Side-chain changes in a nanobody designed against an Eggerthellaceae regulator

The target was a predicted transcriptional regulator from Eggerthellaceae, possibly a single domain of it: MENTSLKSQVGSNIARLRTAAGIPQGSFALMVGVSRQYLIDIESGRANPTVDVLERIAGGLDIPIRALFEDF

The starting nanobody, numbered sequentially along its chain, was: QVQLVESGGGLVQPGGRLRLSCAASGFESPVRNMQWYRQSPGTERELVAAILSYFDIIDYGDSVKGRFTISRDNAKTTVYLEMNSLKPEDTATYYCSAIKRGTEYWGRGTQVTVSS

Folding the sequences together gives this model.
Amino acid sequence: MENTSLKSQVGSNIARLRTAAGIPQGSFALMVGVSRQYLIDIESGRANPTVDVLERIAGGLDIPIRALFEDF
Amino acid sequence: QVQLVESGGGLVQPGGRLRLSCAASGFESPVRNMQWYRQSPGTERELVAAILSYFDIIDYGDSVKGRFTISRDNAKTTVYLEMNSLKPEDTATYYCSAIKRGTEYWGRGTQVTVSS
Repeated sequence: MENTSLKSQVGSNIARLRTAAGIPQGSFALMVGVSRQYLIDIESGRANPTVDVLERIAGGLDIPIRALFEDF
Repeated sequence: QVQLVESGGGLVQPGGRLRLSCAASGFESPVRNMQWYRQSPGTERELVAAILSYFDIIDYGDSVKGRFTISRDNAKTTVYLEMNSLKPEDTATYYCSAIKRGTEYWGRGTQVTVSS
């Protein structure tokens, strides 16, 4: 269980939180100013997003950035 | 109680202009992200414009870029959609939405009809 990278864990949380809010990936990518493909890569753990990008993602969901790092 | 109320819809000729307003009330703190969506009968709703105020991010759907402008007041309680160069394909119900603490809220919508 603990072999999962931080990028994969954060990406999974982003996908879970976005889906719980009912927001499609394409719409959410526009809301937070990233390409749809980049959001796909972030959520799957293939990308290494910057803190600035993570702040925008958290802002788009109106949650604190720490929520992206919780529940591992 | 949380409310989003759209206004400013109506009937307009092609090439015309409209300004939509969305007033937010009942939120415990200022709403930082607000969006406009639209939906025509028989289609899925589409994102038209979004504003994420804290980060100064404004974005538009491809079909409206250059014609529509989203803005908001200083109190962050009202969001506007300035619609210029309107086309018949812009005919739809326009909905305001906001996300607060991971929950999406919706207005009831305002009808925009573009026809001669």

The site comprised two largely helical stretches of the target, Ala21 to Gly33 and Glu55 to Ile63. Nanobody residues Gln35, Tyr37, Ala50 and Ile99 gathered around target Met31, while CDR3 ran alongside target Leu61 and Asp62. All structures and effects on binding described here were computed, and none was measured. Each design was compared with its parent, the best design up to that point.

Gly102 to Trp, in CDR3, ranked lower than the starting design. The glycine had made a backbone hydrogen bond with target Leu61, and the variant could not be placed on the target with confidence. A large indole may not fit where the two backbones approach so closely.

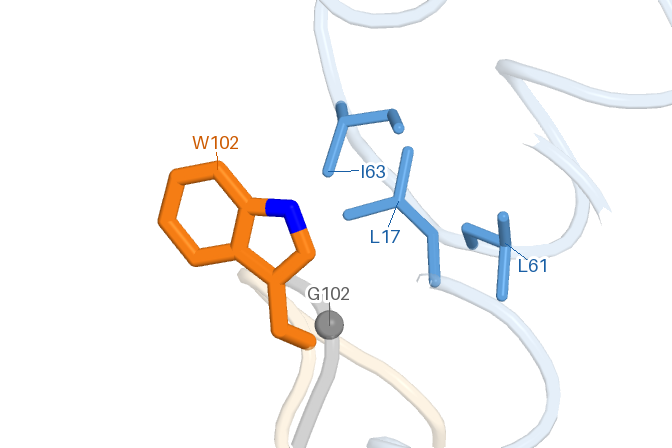
Gly102 to Trp on the parent's pose, with the old side chain gray, the new one orange, and target Leu17, Leu61 and Ile63 blue. The close-ups each come from a single predicted structure, whose polar contacts are dashed; the description keeps to bonds found in a majority of the models.

Arg32 to Ile, in CDR1, was expected to hurt. Arginine had formed a salt bridge with target Asp62, which a hydrocarbon side chain cannot do, and no reliable complex emerged.

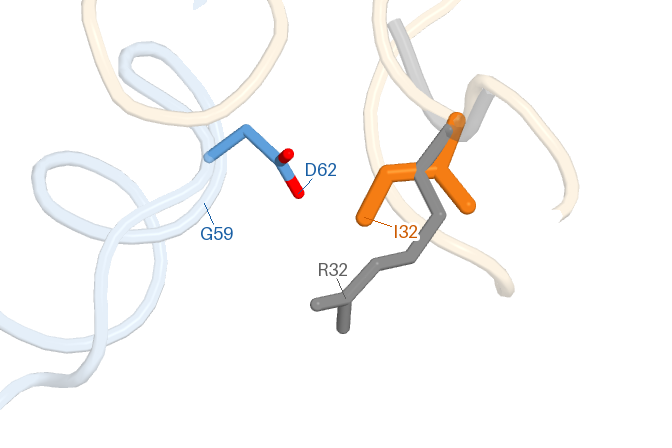
Arg32 to Ile on the parent's pose, near target Gly59 and Asp62.

Changing the neighbouring Asn33 to Asp ranked lower, leaving the binding mode uncertain. Asparagine had hydrogen-bonded to the backbone of target Gly59 and Gly60. Aspartate cannot donate such bonds, and its charge probably sat poorly near backbone carbonyls and target Asp62.

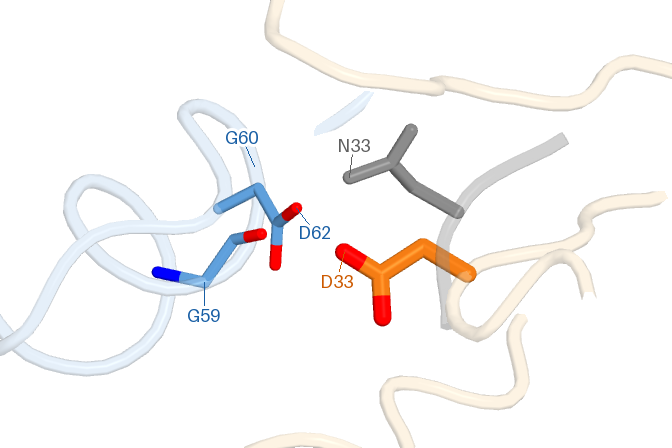
Asn33 to Asp, with target Gly59, Gly60 and Asp62.

Arg32 to Tyr also ranked lower, with no dependable pose. Like isoleucine, tyrosine gave up the charge pairing with target Asp62 and brought a largely nonpolar group to a polar spot, either of which might have mattered.

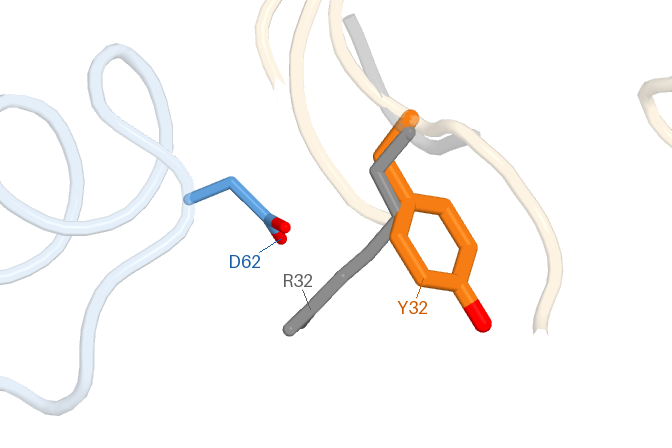
Arg32 to Tyr on the parent's pose, beside target Asp62.

In CDR2, Ile57 to Tyr was expected to hurt. Isoleucine had rested against target Val32 and Arg56, whereas the variant's position was unresolved. The longer, rigid ring may have been a poor match for that space.

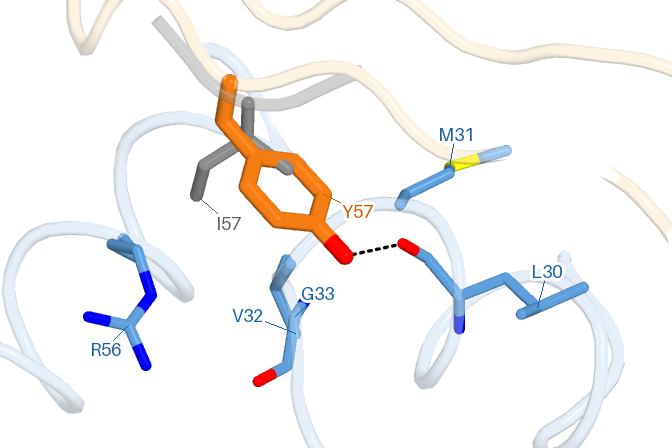
Ile57 to Tyr, among target Leu30, Val32 and Arg56.

A design combining Ala50 to Leu, Leu52 to Trp and Gly102 to Ile ranked lower. The original residues had met target Met31, the Gly59–Gly60 pair and the Leu61 backbone, respectively. No trustworthy pose remained, plausibly through crowding, since all three side chains grew, but none could be blamed individually.

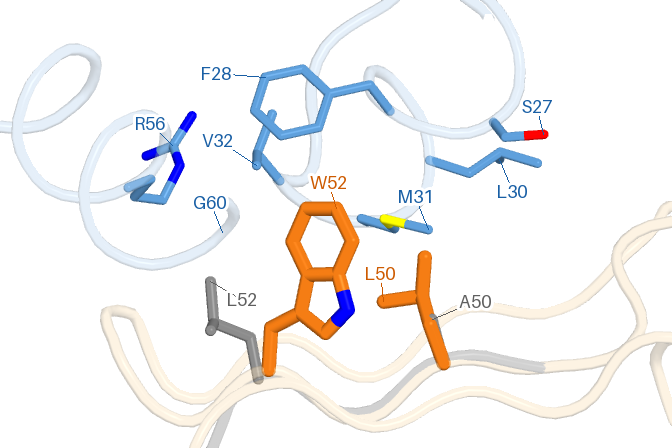
Leu52 to Trp and Ala50 to Leu on the parent's pose, with target Met31, Val32 and Gly60.

Ile99 to Gly, in CDR3, was expected to hurt and gave no convincing complex. Isoleucine had packed against target Ile23, Met31 and Leu61. Removing it presumably left this hydrophobic patch uncovered and made the loop more flexible.

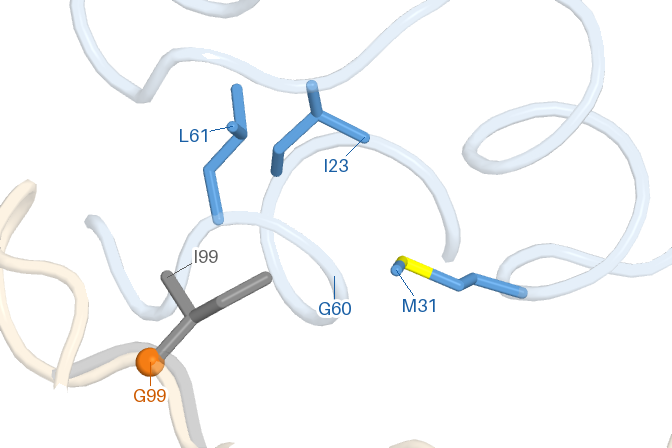
Ile99 to Gly on the parent's pose, facing target Ile23, Met31 and Leu61.

Together, Arg32 to Tyr, Gly102 to Phe and Glu104 to Ser ranked lower, without a reliable pose. The design repeated an unfavourable mutation beside target Asp62 and again put a ring next to the Leu61 backbone. Glutamate had only grazed target Ala21, Gly22 and Ile23, and serine's own effect was unknown.

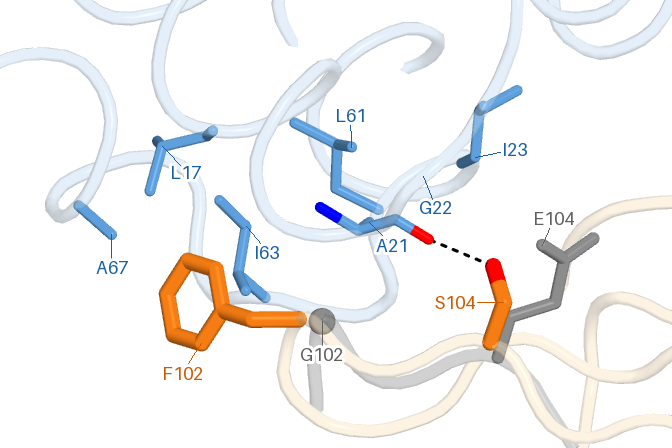
Gly102 to Phe and Glu104 to Ser, with target Ala21, Ile23 and Leu61.

Gly102 to Asp ranked lower, and the backbone pairing with target Leu61 could no longer be modelled confidently. The nearby target side chains, Leu61 and Ile63, were nonpolar and probably offered nothing to compensate a carboxylate for losing water.

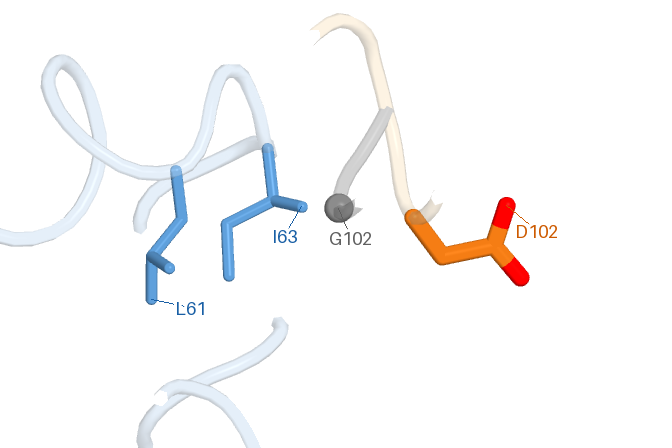
Gly102 to Asp on the parent's pose, next to target Leu61 and Ile63.

The CDR3 combination of Ile99 to Asp, Arg101 to Ser and Gly102 to Arg was expected to hurt. Arg101 had bonded to target Asp62 through its backbone, which serine could in principle retain. The charges introduced at 99 and 102, both beside target Leu61, seemed likelier reasons for the uncertain pose, although their effects were not separated.

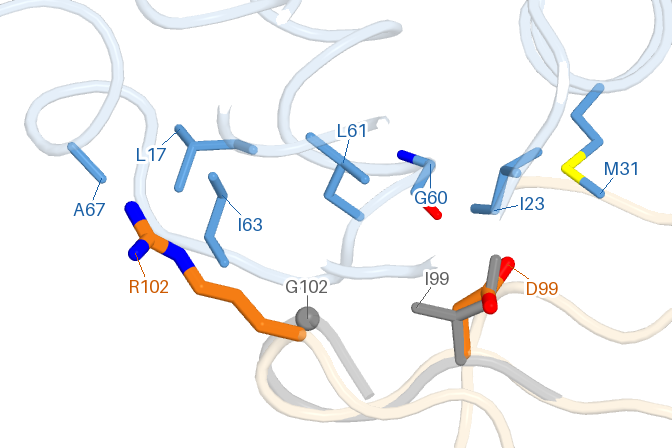
Ile99 to Asp and Gly102 to Arg on the parent's pose, with target Ile23, Met31 and Leu61.

Ile57 to Phe, Asp59 to Leu and Gly102 to Trp jointly ranked lower and could not be placed reliably. The parent's residues had touched target Val32 and Arg56, Leu30, and Leu61, respectively. Because the tryptophan had already ranked lower alone, little could be inferred about the two CDR2 mutations.

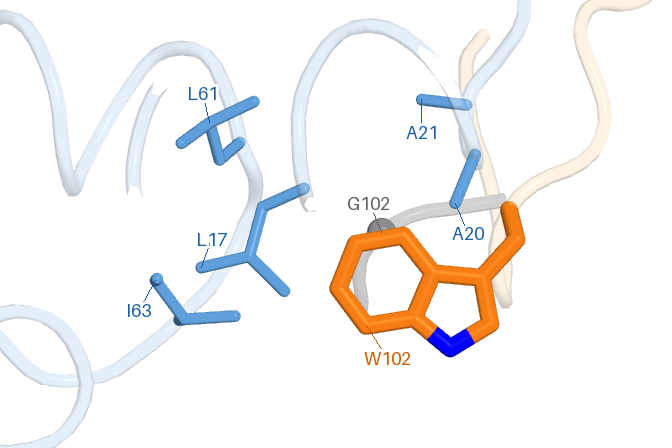
Gly102 to Trp, with target Leu17, Ala21 and Leu61.

Gly102 to Ala ranked higher, and this design became the parent. The backbone hydrogen bond to target Leu61 persisted, and the residue gained no new contact to explain the result. A methyl group may have been small enough to fit while restraining the loop.

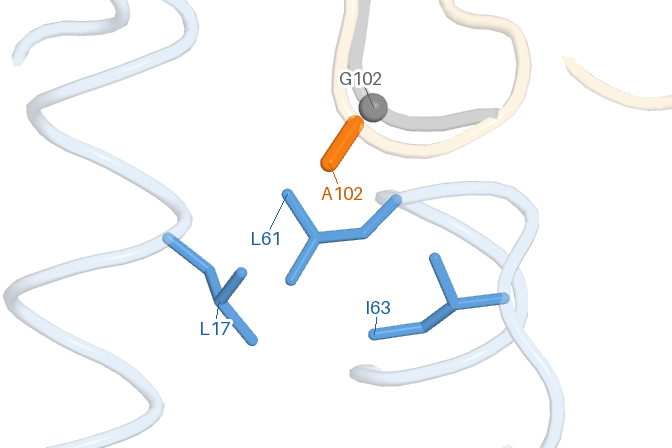
Gly102 to Ala, near target Leu17, Leu61 and Ile63.

On this background, Gln35 to Tyr in CDR1 ranked far lower, with no credible pose. Glutamine had lain against target Met31, which several nanobody side chains already enclosed. An aromatic ring probably overfilled that space.

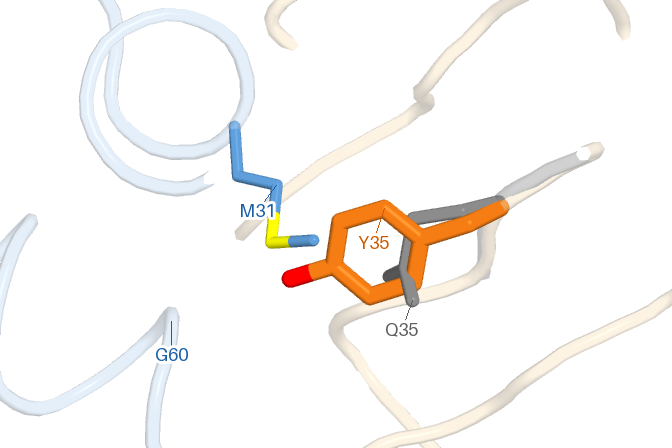
Gln35 to Tyr on the parent's pose, with target Met31 and Gly60.

Combining Arg32 to Lys, Lys100 to Ser and Ala102 to Tyr was expected to hurt. In this parent Arg32 only brushed target Asp62, while Lys100 packed against it and formed a salt bridge. Losing that lysine or crowding the Leu61 backbone with another ring could each have explained why the complex became uncertain.

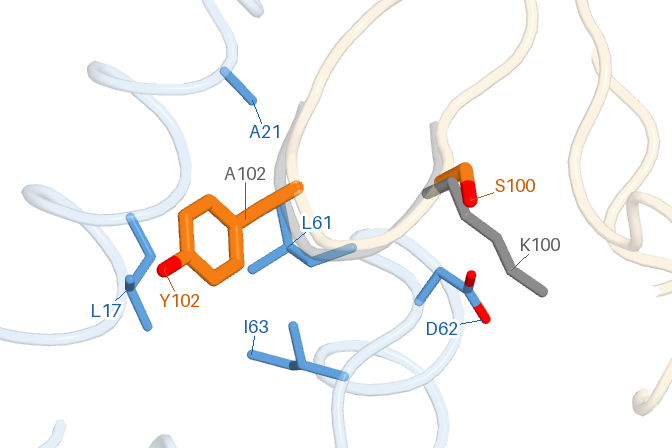
Ala102 to Tyr and Lys100 to Ser, with target Leu61, Asp62 and Ile63.

Glu104 to Met, in CDR3, was expected to help greatly and was carried forward. Like glutamate, methionine lightly touched target Ala21, Gly22 and Ile23, and it also just reached Met31. Meanwhile, nanobody Arg101 lost its backbone-to-backbone hydrogen bond with target Asp62. These modest changes hardly explained so large a gain, but removing a charge from the edge of a hydrophobic patch may have contributed.

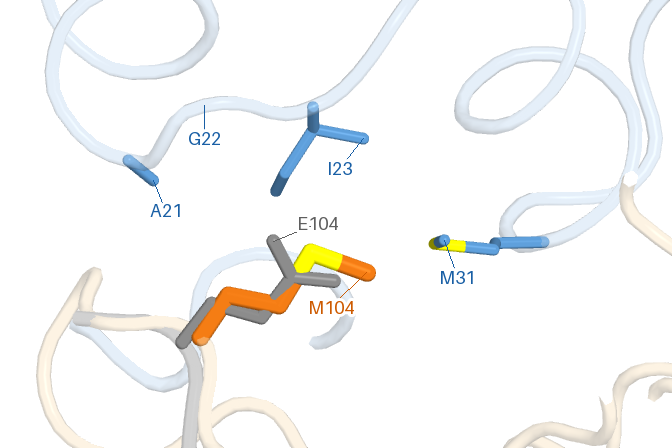
Glu104 to Met, with target Ala21, Gly22, Ile23 and Met31.

A design with Phe55 to Ala, Asp59 to Glu and Ala102 to Val ranked lower. Valine kept the bond to target Leu61 and added packing against Leu17 and Ala21, glutamate reached target Gly33 as well as Leu30, and nanobody Tyr54 met target Glu55. However, alanine barely reached target Arg56, where phenylalanine had covered both Glu55 and Arg56, and nanobody Lys100 stopped packing against Asp62. The losses may have outweighed the gains, though no mutation was isolated.

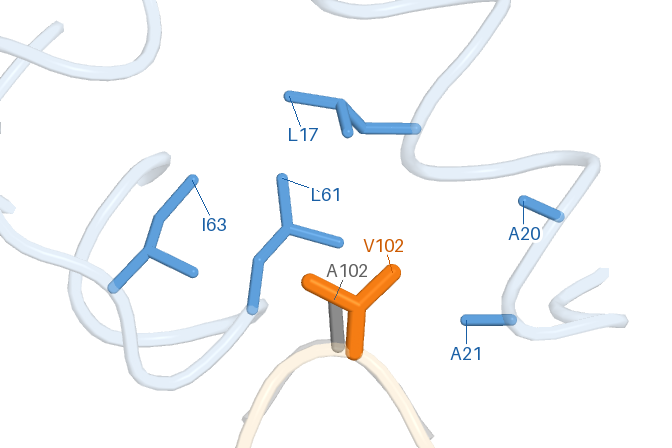
Ala102 to Val, among target Leu17, Ala21 and Leu61.

Arg32 to Asn, Tyr54 to Asp and Thr103 to Arg together ranked higher and were retained. Arg32 had bridged to target Asp62 in this parent, yet asparagine made no steady contact. Position 54 had no stable target contact before or after, and position 103 still only skimmed target Ala21. Nanobody Met104 now packed against target Ile23, but the gain could not be assigned to any one mutation. The salt bridge from position 32 was apparently dispensable here, so its loss alone might not explain the isoleucine and tyrosine results.

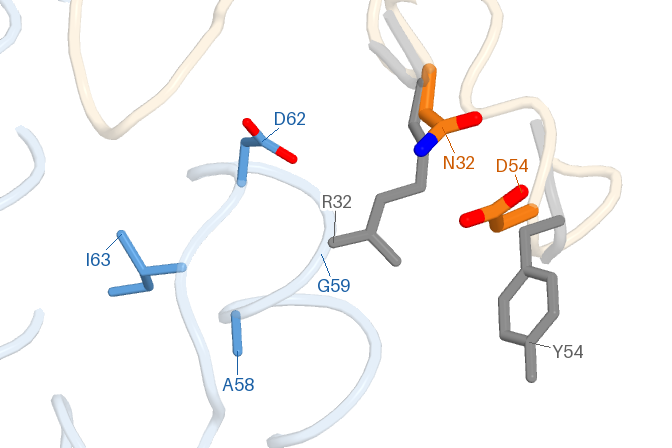
Arg32 to Asn and Tyr54 to Asp, with target Gly59, Asp62 and Ile63.

This was the best design overall, ranking far higher than the start with a confidently predicted interface. It carried Asn32, Asp54, Ala102, Arg103 and Met104: QVQLVESGGGLVQPGGRLRLSCAASGFESPVNNMQWYRQSPGTERELVAAILSDFDIIDYGDSVKGRFTISRDNAKTTVYLEMNSLKPEDTATYYCSAIKRARMYWGRGTQVTVSS

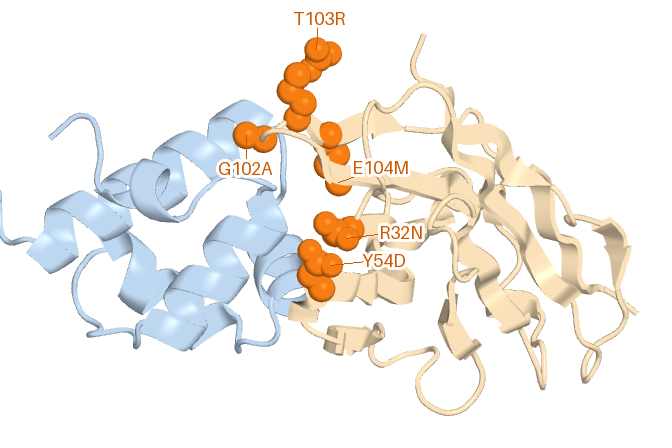
The final complex, with the target pale blue, the nanobody pale orange and the mutated side chains as orange spheres.

The predictions favoured a close fit around the target's Ile23, Met31 and Leu61. Nanobody Ile99 covered all three, methionine was preferred to glutamate at 104, and Gln35 and Ala50 flanked Met31. Nanobody position 102 did best with alanine, a small, uncharged residue that preserved the backbone bond to Leu61. The favoured polar contacts joined nanobody Asn33 to the target's Gly60 backbone, and Lys100 and the Arg101 backbone to target Asp62. The nanobody's nonpolar Leu47, Leu52, Phe55 and Ile57 covered the area around target Leu30, Val32 and Arg56, while its Tyr37 hydrogen-bonded to target Ser27. The predictions argued against bulk or charge at 102, tyrosine at 35 or 57, aspartate at 33, isoleucine or tyrosine at 32, and removing the side chain at 99.